Interviewer: The target is PTS fructose transporter subunit IIA from Sutterella sp. AM11-39, possibly one domain of it, and the binder is a nanobody. Both chains are numbered sequentially from the first residue shown.

Target sequence: MVTTYLFIIAHAPLAGALKQCAEHVFSHDARIADRVEAFDIPADSDTDEWRARIYEKLPKAPDSCLVLTDIVGATPFNIAESMLHADNTAVLSGMNLPMVLTAIVHRDESLADVVRVVSEAGIASAAKPALRKD

Starting nanobody: QVQLVESGGALVQPGGSLRLSCAASGFDFRFAAMRWYRQAPGKEREWVAGMLSLIDFTSYEDSVKGRFTISRDDARNTVYLQMNSLKPEDTAVYYCNVLSGGDYWGQGTQVTVSS

Computed backbone of the complex, before any changes:
Amino acid sequence: MVTTYLFIIAHAPLAGALKQCAEHVFSHDARIADRVEAFDIPADSDTDEWRARIYEKLPKAPDSCLVLTDIVGATPFNIAESMLHADNTAVLSGMNLPMVLTAIVHRDESLADVVRVVSEAGIASAAKPALRKD
Amino acid sequence: QVQLVESGGALVQPGGSLRLSCAASGFDFRFAAMRWYRQAPGKEREWVAGMLSLIDFTSYEDSVKGRFTISRDDARNTVYLQMNSLKPEDTAVYYCNVLSGGDYWGQGTQVTVSS
């Protein structure tokens, strides 16, 4: 079965915090943690060093990787974007916790399906106000 | 201990409908991800539908979207897959899956769509 791994590349400490929240939701299942990598990018980071470090961790075919990042145009996004040199890799920005959870749930699906459902979940979750319906 | 038992698989004609059930226990439905997969003979198992209750989100593989509906009944601890407008390519063993402190699978139930 092909797996879509999840890389979270974001301003420190956001990536680790999101991974930790997901681990709490899924009861710290170690098998989930093995397929999720969090990269907290500090201020004044050596961008080239981070690119090389993260690129070496990308899964090899036939497995895929979805990269979630925070802000388009910031250093973590620029690092994440460089991962697109791998054919089996996609990047989504503007991430939220629902996107992380959805990526984990759908990890055994094609990269195209994972990208679609994760994007849908992120948008749908942001658009659901907490209003009483009775 | 997590237990999953699928039922409801049957032989149906093209265009027919069928409702699969997955009796589930041993986890908190509020924090679980519940999924349906299927496997046709000689093919790899593929995802069909998913439900992540914590964020009130359901999702579907493109070829079943609009025809299949995943749902749950908390009082009965049961997950459902309502399948409408069935096609011969929907023929497969259907598996219930739960992600909650682990990745758990049922035994599967056979759905056959044939004239």

Designer: Everything said here about structures and effects on binding is a likely but unverified prediction from a structural model; none of it has been measured.

Interviewer: The first mutant is L52V/S59D/L99V. Where is it predicted to land relative to the reference, which is still the starting nanobody?

Designer: In the reference, the binder's Leu52 (CDR2) packs on target Leu101 and Val105. Ser59, also CDR2, hydrogen-bonds to target His106 and rests on Val117, while Leu99 in CDR3 packs on Phe26 and Ile32. The mutant is predicted to land far below the reference, which stays. The model finds no trustworthy placement for it, so there are no new contacts to read. Two greasy side chains shrink and a charge arrives beside Val117, which may all hurt, but the three changes can't be separated.

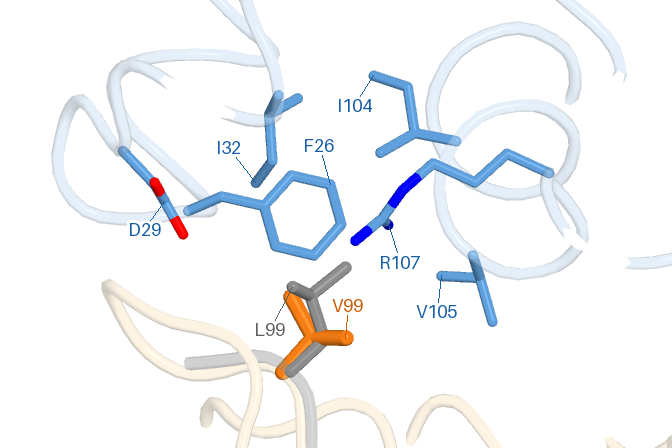
L99V on the binder, laid onto the earlier design's pose, with the old side chain in gray, the new one in orange and target residues including Phe26, Ile32 and Val105 in blue. In every panel, a dashed line is a polar contact in that particular model; the text goes by what most predictions agree on, which may be fewer bonds.

Interviewer: Next is L54W alone. Is it predicted to bind the target more tightly than the reference does?

Designer: Leu54, in CDR2, packs on target Val25. The prediction is much less tight binding, and the reference stays. The model can't place this mutant reliably either. Only one residue changes, so the loss belongs to it: tryptophan is probably too bulky for the space beside Val25.

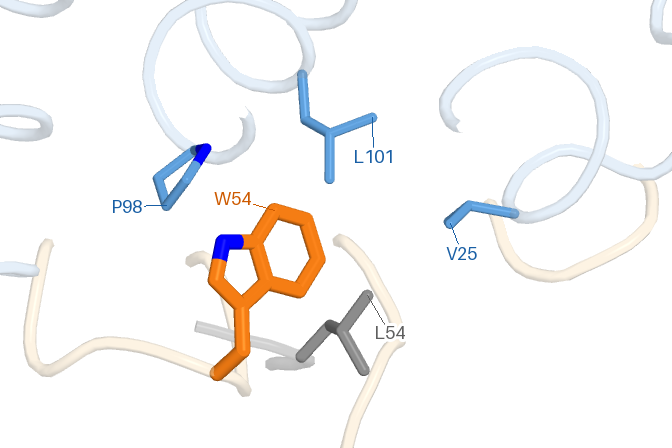
L54W on the binder, with target residues Val25, Pro98 and Leu101.

Interviewer: How would you categorise D56W/S59R/L99W: affinity-enhancing, affinity-reducing or affinity-neutral?

Designer: Asp56 in CDR2 holds target Lys128 twice, through a backbone hydrogen bond and a salt bridge. Ser59 and Leu99 have the contacts I described before. The mutant is predicted to be strongly affinity-reducing, so the reference stays. Again no dependable pose emerges. Tryptophan has no negative charge to offer Lys128, which is a plausible part of the loss, though the other two changes may share it.

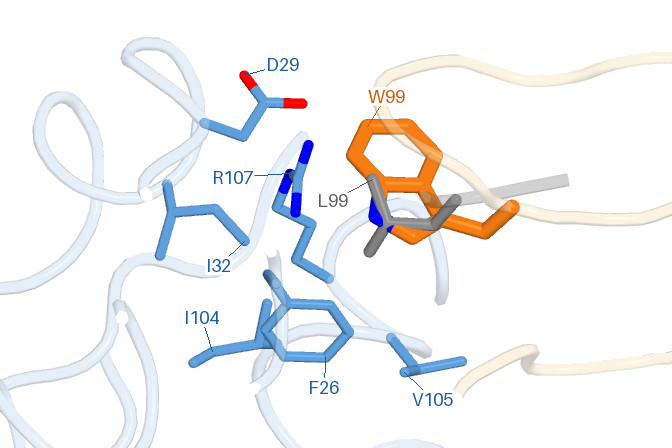
L99W on the binder, with target residues including Phe26, Ile32, Ile104 and Val105.

Interviewer: After L54I/I55L, does the model expect the binder to hold the target more or less avidly?

Designer: These are neighbors in CDR2: Leu54 on target Val25, Ile55 on target Pro98. Far less avidly, it predicts, and the reference stays. The pose is lost. Leucine and isoleucine are equally greasy and the same size, so the likely issue is shape, but this pair doesn't say at which position.

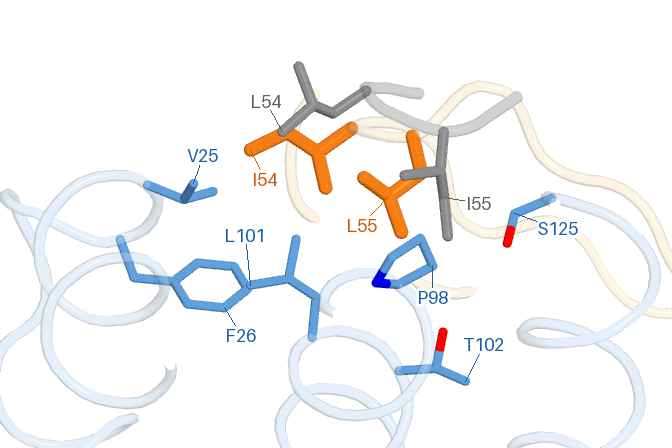
L54I and I55L on the binder, with target residues including Val25, Pro98 and Leu101.

Interviewer: Evaluate F31D/F57H/G101R: is it predicted to be a better binder, a worse one or an equivalent?

Designer: Phe31 in CDR1 only grazes target Val25 and Phe26, and Gly101 in CDR3 brushes Phe26, Ser27 and Asp29. Phe57 in CDR2 does more, packing on Glu120 and Ala121. The prediction is a much worse binder; the reference stays. With no reliable pose, I can only infer. Histidine is smaller and more polar than phenylalanine, so it may fill the site at 57 poorly, but the other two changes could matter as well.

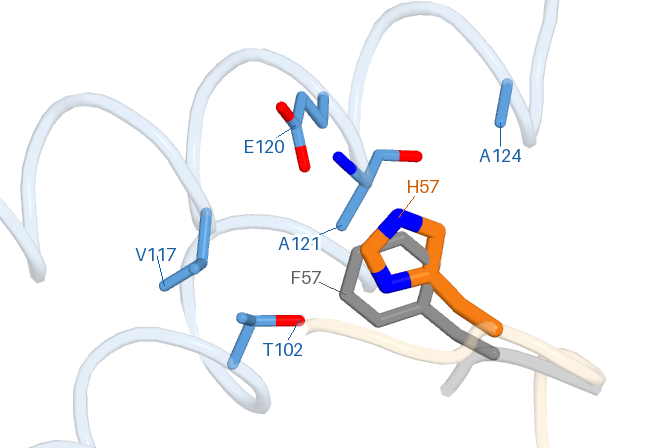
F57H on the binder, with target residues including Val117, Glu120, Ala121 and Ala124.

Interviewer: Where is R35L/L99F predicted to land relative to the reference?

Designer: Arg35, in CDR1, hydrogen-bonds to the backbone of target Val105 and packs on that residue, but its positive charge sits close to target Arg107. Leu99 packs on Phe26 and Ile32. The mutant is predicted to land above the reference, and both changes carry forward. Leu35 still packs on Val105, without the hydrogen bond. Phe99 now reaches Phe26, Asp29, Arg31, Ile104 and Val105. The likely reasons are relief from like charges at 35 and a larger greasy surface at 99, in unknown proportion. Elsewhere, Ser59 loses its hydrogen bond to His106, and the binder's Asp103 gains a salt bridge with target Arg31.

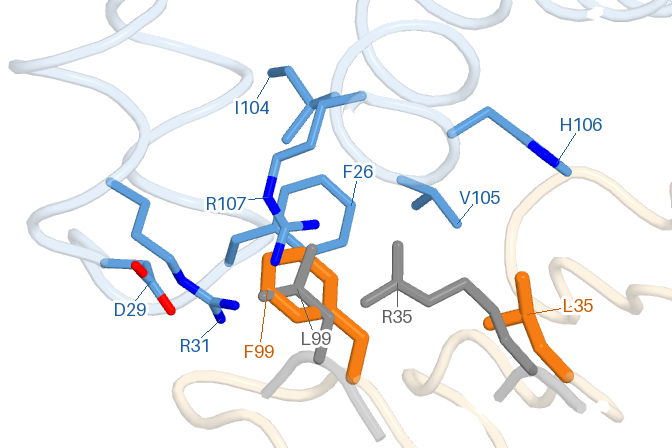
R35L and L99F on the binder, with target residues including Phe26, Arg31, Val105 and Arg107.

Interviewer: On that new reference, is L52P/I55L/G101R predicted to bind more tightly?

Designer: Leu52 now packs on target Thr102 and Val105, Ile55 still sits on Pro98, and Gly101 makes only slight contact. The mutant is predicted to bind far less tightly, and the reference stays. The model gives no firm pose. Proline is rigid and may disturb the CDR2 backbone, but the three changes remain tangled.

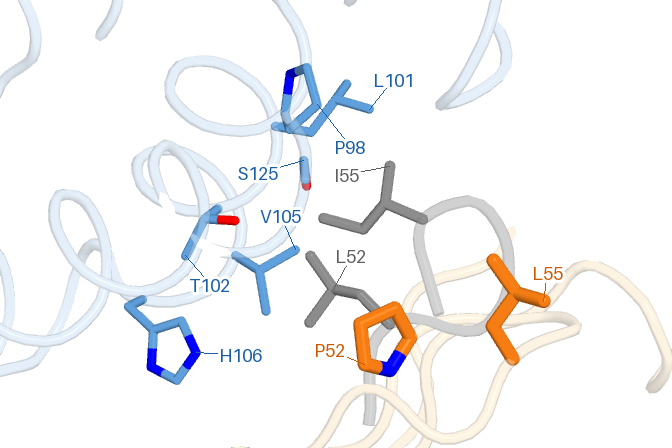
L52P and I55L on the binder, laid onto the earlier design's pose, with target residues including Pro98, Thr102 and Val105.

Interviewer: Categorise R30S/L52I/G101Y: is it predicted to enhance affinity, reduce it or leave it alone?

Designer: Arg30 in CDR1 has no steady target contact. Leu52 and Gly101 are as in the last mutant. This one is predicted to be affinity-enhancing, and all three changes carry forward. Ile52 keeps Thr102 and Val105, while Tyr101 now packs on target His28, where glycine had no side chain to offer. That added aromatic contact may help, though nothing here isolates it.

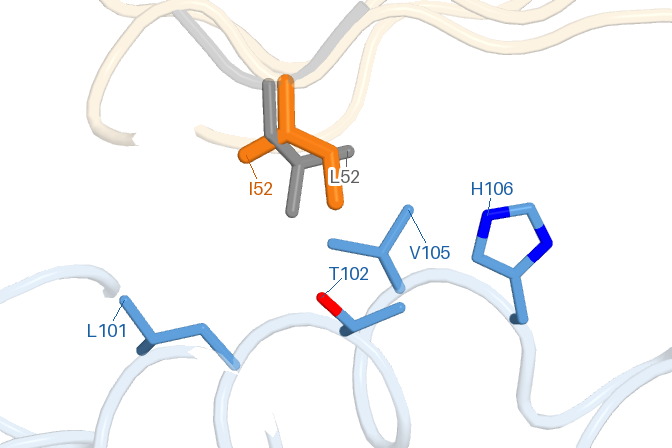
L52I on the binder, with target residues Leu101, Thr102, Val105 and His106.

Interviewer: After A33L/F57P, is the binder predicted to hold on more or less avidly?

Designer: Ala33 in CDR1 packs on target Val105. Phe57 now covers Val117, Glu120, Ala121 and Ala124. Much less avidly, by the prediction, so the reference stays. No convincing pose comes back. Leucine may crowd Val105, and proline gives up the broad aromatic face at 57; either could be responsible.

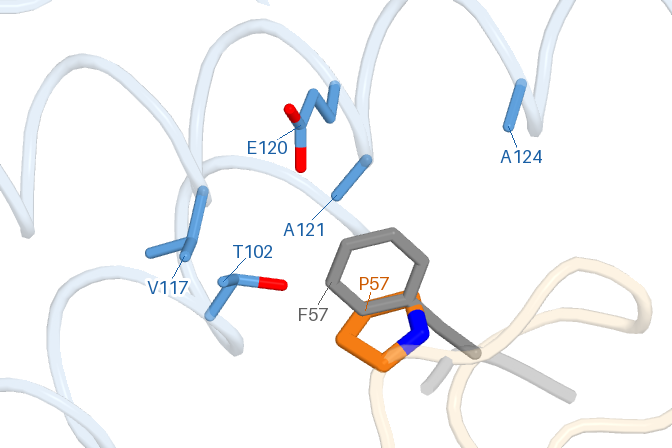
F57P on the binder, with target residues including Val117, Glu120, Ala121 and Ala124.

Interviewer: Evaluate F57V/Y101G/G102H: predicted better, worse or equivalent?

Designer: Phe57 and Tyr101 have the contacts just described, and Gly102 in CDR3 lightly touches target His28 and Asp29. The prediction is a worse binder, though this time not drastically so, and the reference stays. Here the model does give contacts: Val57 keeps only Ala121, Gly101 falls back to faint touches, and His102 packs on Asp29. Valine's smaller surface at 57 probably contributes, but so may the loss of Tyr101.

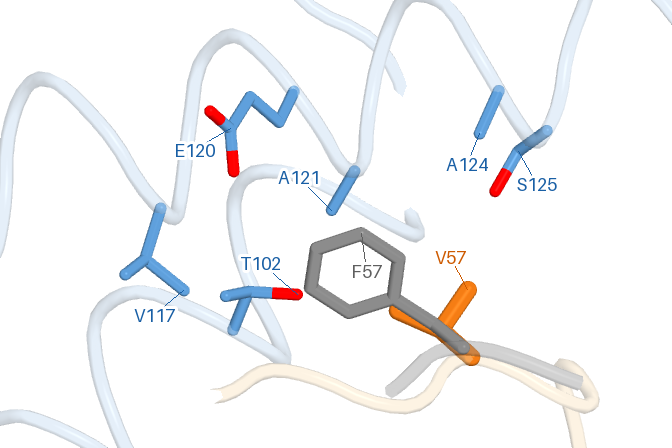
F57V on the binder, with target residues including Val117, Glu120, Ala121 and Ala124.

Interviewer: Where does the model put I52K/S59L/G102K relative to the reference?

Designer: Ile52 packs on Thr102 and Val105, Ser59 on Val117, and Gly102 makes light contact only. It puts the mutant far below, and the reference stays. There is no usable pose. A charged lysine is a poor match for the greasy side of Val105, which may explain part of it; the other two changes can't be cleared.

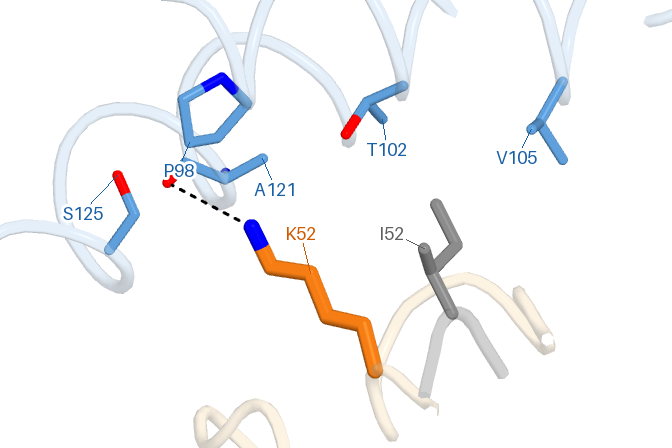
I52K on the binder, with target residues including Pro98, Thr102 and Val105.

Interviewer: Y101R comes by itself. Does the model expect tighter binding than the reference?

Designer: Tyr101 packs on target His28. It expects binding about as tight, no more, so the change is not kept and Tyr101 remains. Arg101 only skims His28. The contact with His28 therefore seems to be worth little on its own.

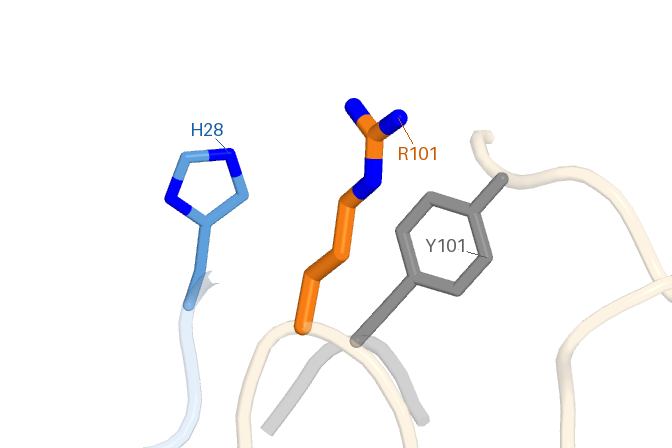
Y101R on the binder, with target residue His28.

Interviewer: And F57A, also alone: predicted affinity-enhancing, reducing or neutral?

Designer: Phe57 packs on Val117, Glu120, Ala121 and Ala124. Strongly affinity-reducing, according to the prediction; the reference stays. The model loses its confident pose. This isolates the position: alanine removes nearly all of the greasy side chain, and the binder apparently can't spare it.

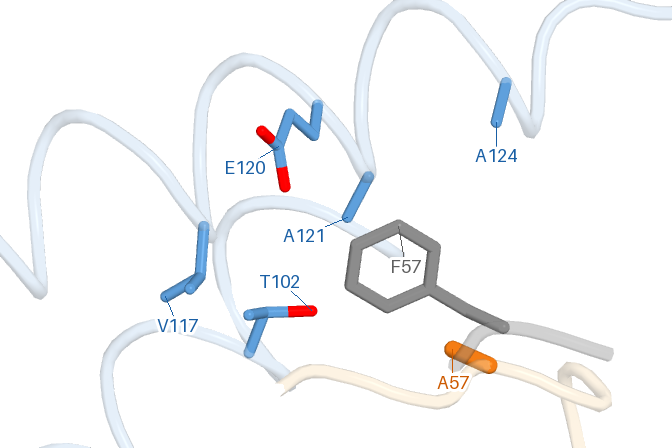
F57A on the binder, with target residues including Val117, Glu120, Ala121 and Ala124.

Interviewer: After F31K/S53I/L54I, more avid or less, as predicted?

Designer: In the current reference neither Phe31 nor Ser53, a CDR2 residue, has a steady target contact. Leu54 packs on Val25. More avid, the model predicts, and all three changes carry forward. Lys31 and Ile53 still touch nothing steadily, and Ile54 keeps Val25. The contacts don't explain the gain. They do show that isoleucine can be accepted at 54, at least in this background.

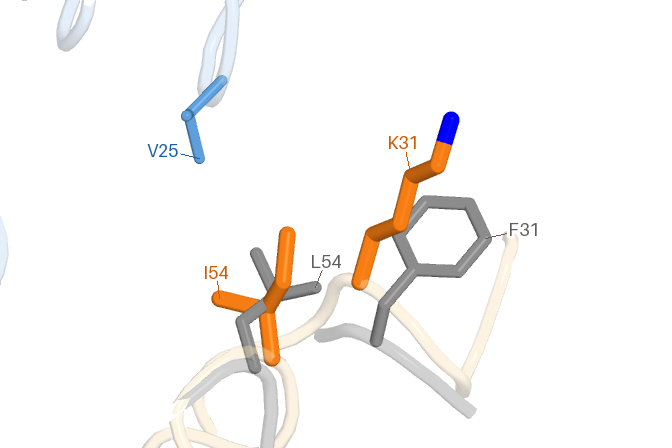
F31K and L54I on the binder, with target residue Val25.

Interviewer: Evaluate I55G/S100G: a better binder, a worse one or an equivalent, by prediction?

Designer: Ile55 packs on target Pro98, and Ser100 in CDR3 packs on His28. A far worse binder is predicted, and the reference stays. Gly55 merely brushes Lys128, and Gly100 only skims His28, Asp29 and Arg31. Ile54 also loses Val25, while Phe57 shifts onto Pro98 and Ser125 and leaves Glu120. Losing the greasy side chain at 55 is the likelier cause, but this mutant alone can't prove it.

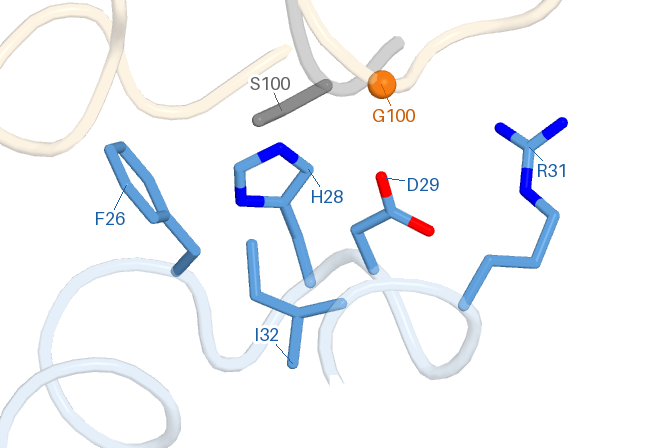
S100G on the binder, with target residues including Phe26, His28, Asp29 and Arg31.

Interviewer: Then S100G without the change at 55. Where is it predicted to land?

Designer: Ser100 starts from the same packing on His28. Above the reference, the model says, and the change carries forward. Gly100 has only light contact with His28 and Asp29, and the hydrogen bond from the binder's Tyr37 to target Glu109 is gone, so the contacts don't explain the gain. The comparison does pin the previous mutant's predicted collapse on I55G.

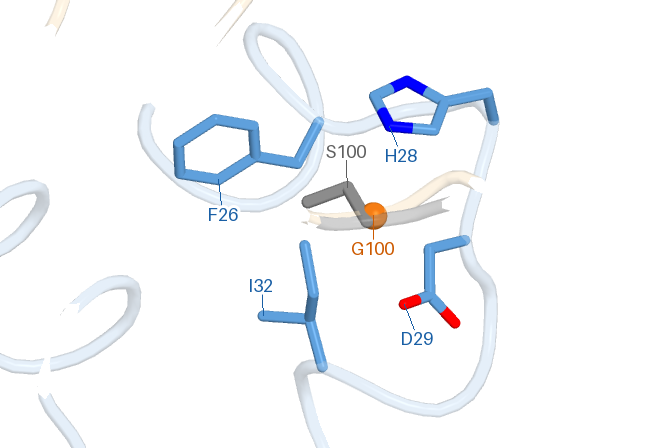
S100G on the binder, with target residues Phe26, His28, Asp29 and Ile32.

Interviewer: That was the last mutant. Which design is the overall best?

Designer: The S100G mutant, predicted to be far better than the starting nanobody. It carries R30S, F31K, R35L, L52I, S53I, L54I, L99F, S100G and G101Y.

Final design: QVQLVESGGALVQPGGSLRLSCAASGFDFSKAAMLWYRQAPGKEREWVAGMIIIIDFTSYEDSVKGRFTISRDDARNTVYLQMNSLKPEDTAVYYCNVFGYGDYWGQGTQVTVSS

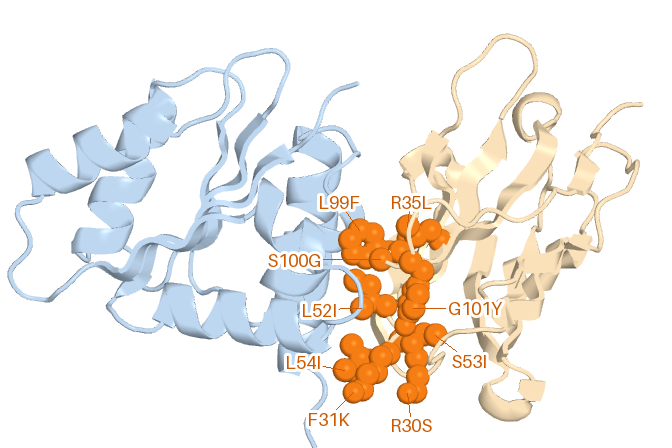
The whole final complex, with the target in pale blue, the binder in pale orange and the side chains that differ from the start as orange spheres.

Interviewer: So what does this target want from a binder?

Designer: The predictions favor a greasy core with charges at its edge. Position 57 needs a large, greasy aromatic against Ala121 and its neighbors: alanine alone fails badly, and histidine, proline and valine all sit in losing mutants. Position 55 needs a greasy side chain on Pro98; glycine fails there, and leucine appears only in losing combinations. Position 54 wants a medium-sized one on Val25, leucine or isoleucine, not tryptophan.

With less certainty, because the changes came together, phenylalanine suits 99, facing Phe26 and Val105, better than leucine does, while valine and tryptophan appear only in losing company. Leucine looks preferable to arginine at 35, near Arg107. Position 52 accepts leucine or isoleucine against Val105; lysine, proline and valine appear only in losers.

At the edge, keep Asp56 for Lys128, Asp62 for Arg116 and Lys65 for Glu120. Only Asp56 was ever changed, in a losing triple, so the case for the other two rests on their modelled salt bridges. Small Ser59 is also best left alone, since aspartate, arginine and leucine all came in losing sets. Position 101 is more forgiving: tyrosine and arginine are predicted to be about equal there. And glycine is favored at 100, for reasons the contacts don't show.